Scientist: The target is a 5'(3')-deoxyribonucleotidase from Bacteroidota.

Target sequence: MKRLIVDMDDVLTDATGKLIDLYEKEFGVRITRESMNHKEEREKFPDNHEAVYRFVFQKGFFKTMAVNEHSQEVMKELNKKYEVFVVSSAMEFPNSLSEKLEWLNEHFPFLHWKQFVFCGKKSVVHGDYMIDDLPHNLETFNGEKLLYSAPHNLQYNQFKRVNGWKEVESFLLK

Starting minibinder: MPFPKALAEVAIEIMQRLKAKERAGELTPKDAADYKQAENLARYILDEYKDDPRYDELAKQFDELES

A model of the two together, with the target as the first chain:
């Protein structure tokens, strides 16, 4: 059975959407995903970029992220065909470890905790496929690499791109 | 981690501001904790991206703060 490595932030979770919601709540402006395209990361949140830092350190940030559309049903089917691991950095923020575990148990109850890998260095994890939104994590992976589309990675053309969980389904579950 | 380059940039900006506050003799215990939090995050991100030239200027700024 082939091993599938799945990133959490902005792949299973809508971390960008959570930032957009918190930004709107505090500043009264709803930033669109389209407005983020082809901008440097700090320019995606104009005039208030320091708030992004504060938001990710807030209690509840990682616990209350939305689930990316179709990820639950596609992951349920992937879990029948692949040895699936969810791999996430989770130690860099004071609340992220416990909140990410709670989030996975709530939204992906068909996964067992032995399938969760919380680590500071993803390069220690090996597999046959990796789905990640960060090109850096794909660059060191020696299996097949799937770049999960997000506003911060539109400029990267060297990886096979998937634009959501329906495209993941088409590639891995045919 | 969402927006790692933006987070590193903000972390370094926080460190710069708090270093200036320290030089003015105004650093509080909370400021020292905030500095350490920002330093830990910036160090982690910059180590993970040490081979990415887009982070080179941030790494230089970080090193100047820690010297």
């Amino acid at each position: 059975m082939k091993r599938l490595i799945v990133d959490m932030d902005d792949v299973l979770t809508d971390a960008t959407g959570k930032l957009i919601d918190l930004y709107e709540k505090e500043f009264g402006v709803r930033i669109t995903r389209e407005s983020m395209n082809h901008k440097e990361e700090r320019e995606k949140f104009p005039d208030n970029h320091e708030a992004v830092y504060r938001f990710v350190f807030q209690k509840g940030f990682f616990k209350t992220m939305a689930v990316n559309e179709h990820s639950q049903e596609v992951m349920k089917e992937l879990n029948k065909k692949y040895e699936v691991f969810v791999v996430s950095s989770a130690m860099e923020f004071p609340n992220s470890l416990s909140e990410k575990l709670e989030w996975l148990n709530e939204h992906f109850p068909f996964l067992h905790w032995k399938q969760f890998v919380f680590c500071g260095k993803k390069s220690v994890v090996h597999g046959d496929y990796m789905i990640d939104d960060l090109p850096h994590n794909l660059e060191t992976f020696n299996g097949e690499k799937l770049l999960y589309s997000a506003p911060h990675n539109l400029q990267y053309n060297q990886f096979k791109r998937v634009n959501g969980w329906k495209e993941v389904e088409s590639f891995l579950l045919k | 981690m969402p927006f790692p380059k933006a987070l590193a940039e903000v972390a370094i900006e926080i460190m710069q501001r708090l270093k200036a506050k320290e030089r003015a003799g105004e650093l509080t215990p909370k400021d020292a904790a905030d500095y350490k939090q920002a330093e830990n995050l910036a160090r982690y991100i910059l180590d993970e991206y040490k081979d990415d030239p887009r982070y080179d200027e941030l790494a230089k700024q970080f090193d100047e703060l820690e010297s």

Colleague: All structures and changes in binding here are computed predictions, not measurements.

Scientist: The first trial is K5E. The binder's K5 forms a salt bridge with target E40 and a backbone hydrogen bond to E41. What happens?

Colleague: It ranks worse. The new glutamate lies near both acidic residues, and binder A6 loses its hold on target E41. Charge repulsion is the likely cause.

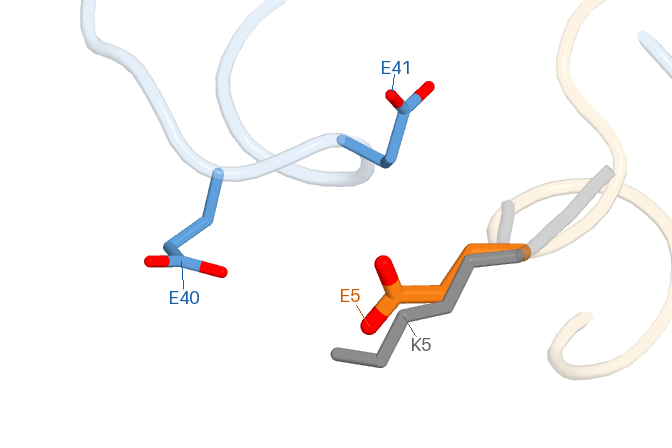
K5E beside target E40 and E41, with the old side chain gray, the new one orange and target residues blue. Throughout, dashed lines are the polar contacts of just the one model drawn; the discussion ignores those that don't recur across predictions.

Scientist: What about E48A? That glutamate pairs with target K121 and makes a backbone hydrogen bond to H136.

Colleague: By the model, it is less likely to bind. Alanine keeps the backbone bond but cannot pair with the lysine, which probably explains the drop, although binder K5 and L7 also lose contacts.

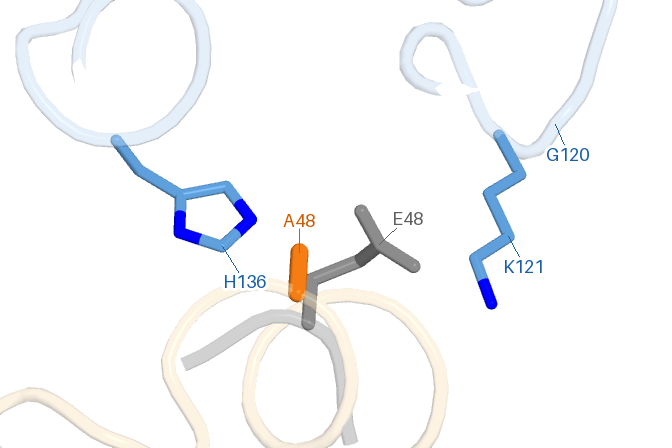
E48A with target G120, K121 and H136.

Scientist: And V10T, where the first helix rests against target H49, E50 and Y53?

Colleague: That ranks better and becomes the parent. Threonine touches the same residues. Binder I14 now reaches target E50, while K5 loses its bridge to target E40 and L7 leaves target V52 and V56. A hydroxyl may suit these polar neighbors at little change in size, but the contacts don't clearly explain the gain.

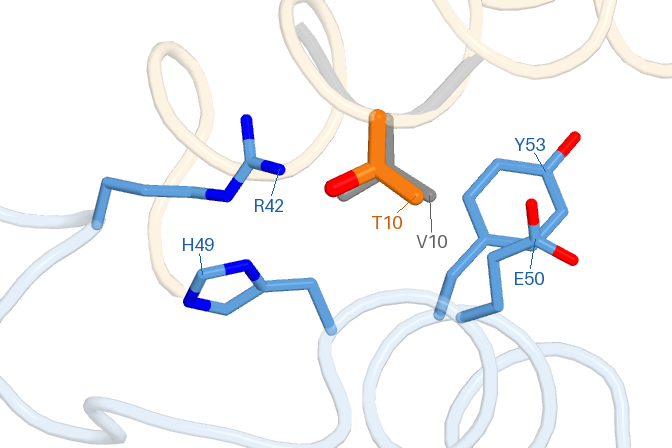
V10T with target R42, H49, E50 and Y53.

Scientist: On that parent, how does A6R fare? The alanine nestles against target E41 and R42, with a backbone hydrogen bond to E41.

Colleague: Far worse, and the model cannot place the binder reliably. Arginine may be too long for this spot, and it would bring a positive charge close to target R42.

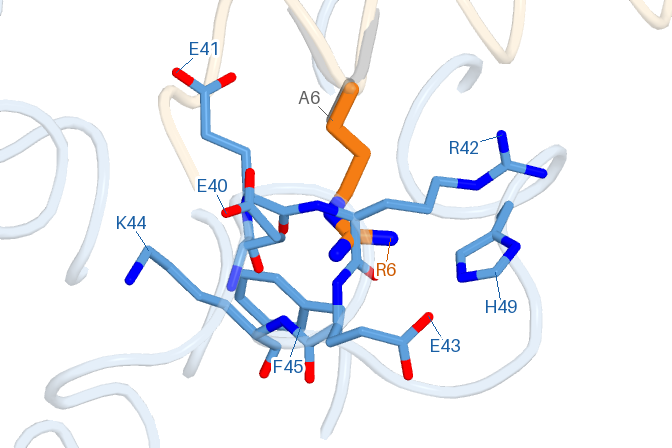
A6R laid onto the parent's pose, with target E40 through F45 and H49.

Scientist: Binder R17 has a salt bridge to target E50. What does R17H do?

Colleague: It makes the design much less likely to bind, by the model. Histidine finds no lasting partner, and binder I14 also loses target E50, despite some new contacts elsewhere. Shorter and mostly neutral, histidine presumably cannot stand in for arginine's reach and charge.

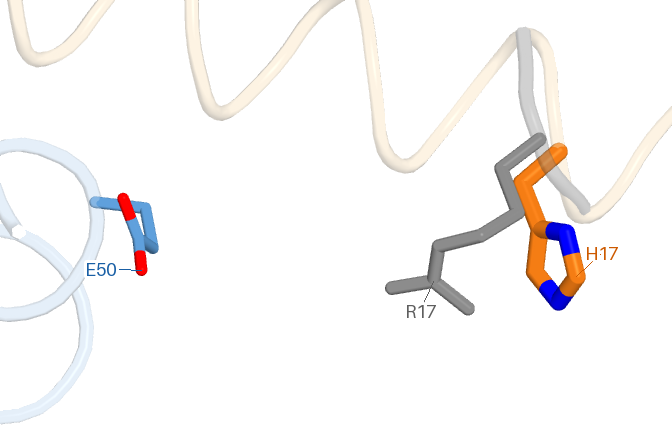
R17H with target E50.

Scientist: Then E9D. The binder's glutamate lies along target R42 and pairs with its charge.

Colleague: This ranks far worse, with no dependable arrangement of the complex. The charge is unchanged, so length may be the problem: aspartate is one carbon shorter, and it also favors helices less.

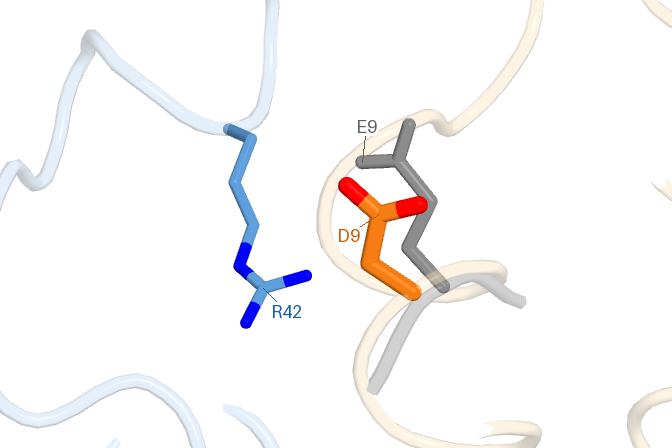
E9D laid onto the parent's pose, with target R42.

Scientist: Back to the alanine beside target E41 and R42. How does A6N compare?

Colleague: It ranks about level, so the parent stays. Asparagine keeps alanine's contacts and adds a hydrogen bond to target R42, while binder Y44 gains one to target S89. There seems to be room for a modest neutral side chain, though extra hydrogen bonds don't guarantee an advantage.

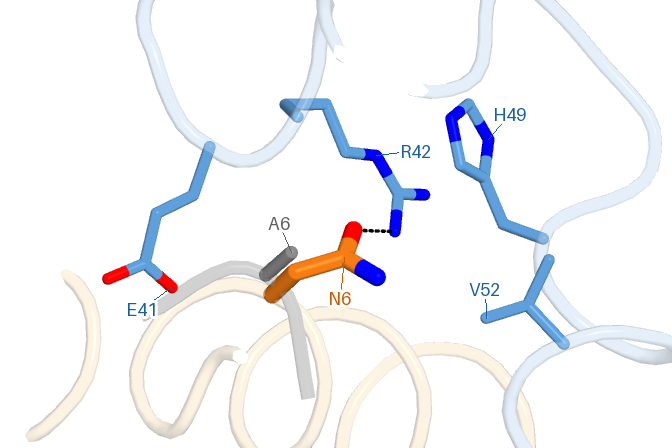
A6N with target E41, R42, H49 and V52.

Scientist: Binder E13 also forms a salt bridge with target R42. What comes of E13D?

Colleague: It ranks worse. Aspartate keeps that bridge, but binder E9 loses its own. Perhaps the shorter acid draws the arginine into a position where it cannot serve both partners.

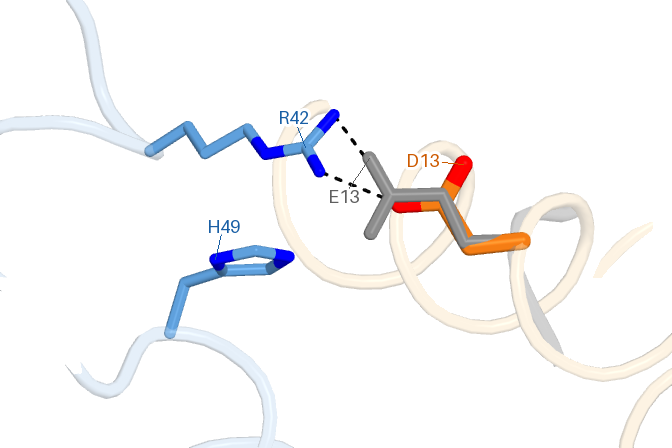
E13D with target R42 and H49.

Scientist: In the second helix, Y44 touches target E92 and G120 and hydrogen-bonds to the G120 backbone. What about Y44L?

Colleague: The model finds it less likely to bind. Leucine keeps only the contact with target E92. It lacks tyrosine's reach and hydroxyl, and closer contact between binder E48 and target H136 apparently doesn't compensate.

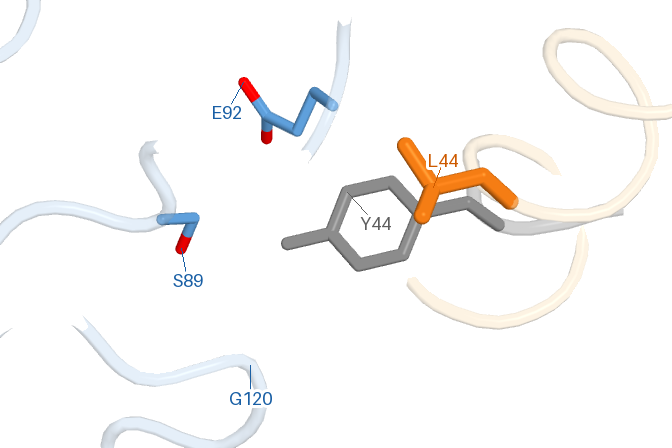
Y44L with target S89, E92 and G120.

Scientist: And I14F, where isoleucine sits against target E50 and Y53?

Colleague: That one ranks far worse. Phenylalanine only grazes Y53 and loses E50. The rigid ring probably cannot settle where the compact, branched side chain fits, so being larger buys it less contact.

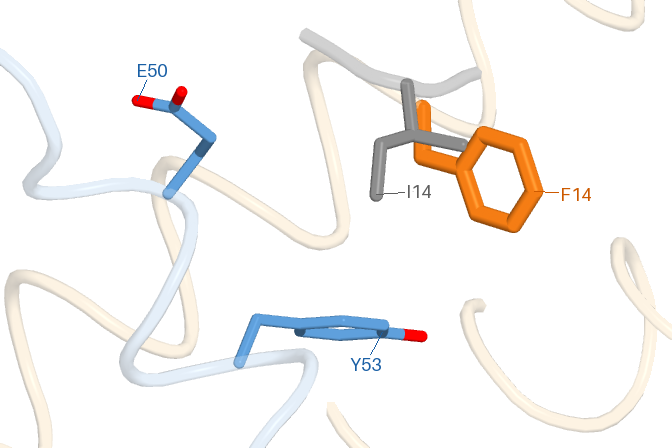
I14F with target E50 and Y53.

Scientist: At the binder's N-terminus, M1 lies against target E92 and F93, with a backbone hydrogen bond to D9. How does M1R do?

Colleague: By the model, it is far less likely to bind, and no convincing pose emerges. Despite the nearby acids, this site may need methionine's flexible, nonpolar chain to cover target F93.

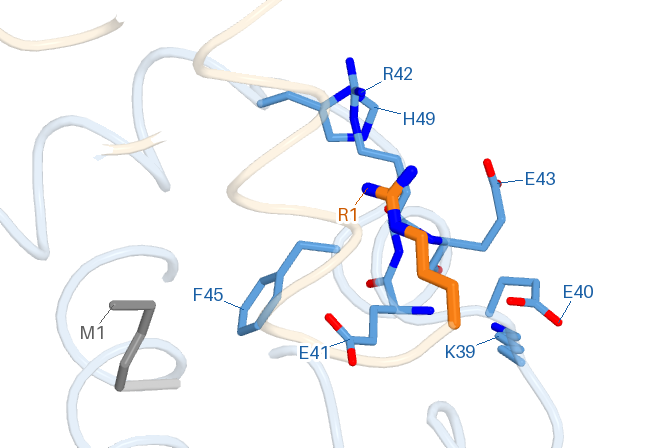
M1R laid onto the parent's pose, with target K39 through E43, F45 and H49.

Scientist: Next door, binder P2 touches target A15, L19 and V56. What happens with P2M?

Colleague: It ranks better and is carried forward as the parent. Methionine keeps target A15 and V56, gives up L19, and reaches D9, F61 and F62. The longer chain plausibly fills a largely hydrophobic recess that proline leaves open. Binder E48 also regains its bridge to target K121, which comes and goes between predictions.

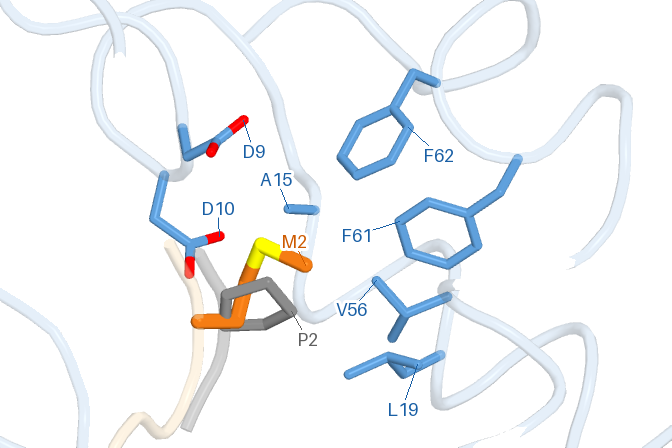
P2M with target D9, D10, A15, L19, V56, F61 and F62.

Scientist: What about E57I, in the third helix? That glutamate has no persistent contact with the target.

Colleague: The ranking is essentially unchanged, and we keep the parent. Isoleucine doesn't engage the target either, so the position seems too distant to matter much.

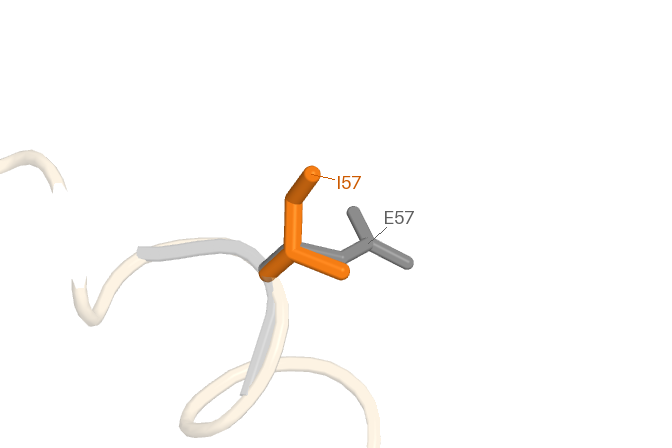
E57I, with no target residue close enough to draw.

Scientist: And A33E, in the second helix, where alanine also has no regular partner on the target?

Colleague: It is about as likely to bind as the parent, by the model, and isn't kept. The glutamate stays clear of the target, presumably leaving its charge nothing to attract or repel there.

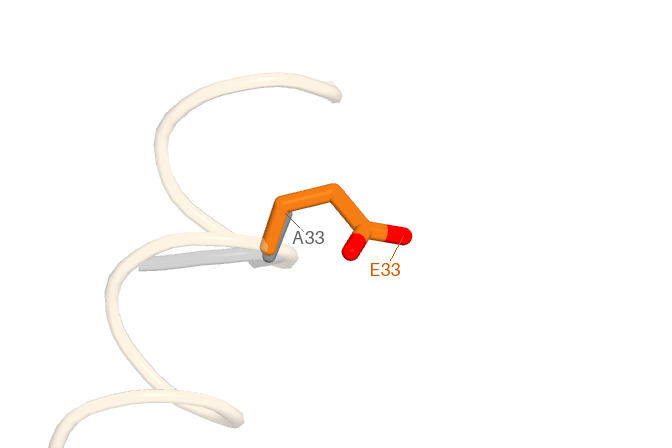
A33E, with no target residue near enough to show.

Scientist: How about M1K, replacing the methionine that contacts target D9, E92 and F93?

Colleague: It ranks worse. Lysine only brushes those residues and target L134, and binder M2 loses target D9. Together with the arginine result, this suggests that a positive side chain is a poor substitute for methionine's nonpolar contact.

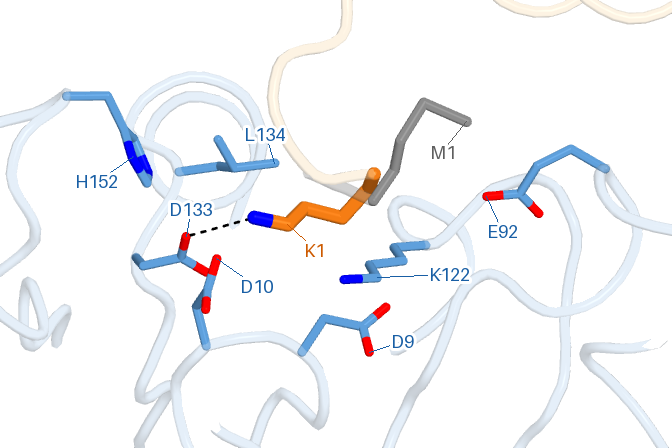
M1K with target D9, D10, E92, K122, D133, L134 and H152.

Scientist: Which design comes out best overall?

Colleague: The one carrying P2M/V10T. It ranks better than the start, and its predicted interface is confident.

Its sequence is: MMFPKALAETAIEIMQRLKAKERAGELTPKDAADYKQAENLARYILDEYKDDPRYDELAKQFDELES

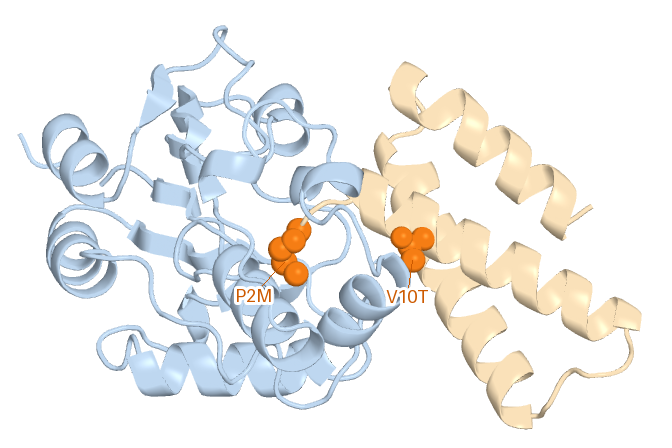
The final complex, with the target pale blue, the binder pale orange and the side chains at P2M/V10T as orange spheres.

Scientist: So what does this target want from a binder?

Colleague: The predictions favor a nonpolar N-terminus, with M1 against target F93 and M2 reaching target F61 and F62. Along the first helix, they favor alanine or asparagine at 6, threonine at 10 and compact isoleucine at 14. Long charged side chains complete that face: E9 and E13 for target R42, and R17 for target E50. In the second helix, they favor Y44 for the target's G120 backbone and E48 for target K121. Binder F3 and L41 also make broad contacts, but no trial tests them.

The model disfavors a positive side chain at 1, an acid at 5, arginine at 6 and phenylalanine at 14, as well as shorter replacements at 9, 13, 17, 44 and 48. The replacements at 33 and 57, away from the interface, make little predicted difference.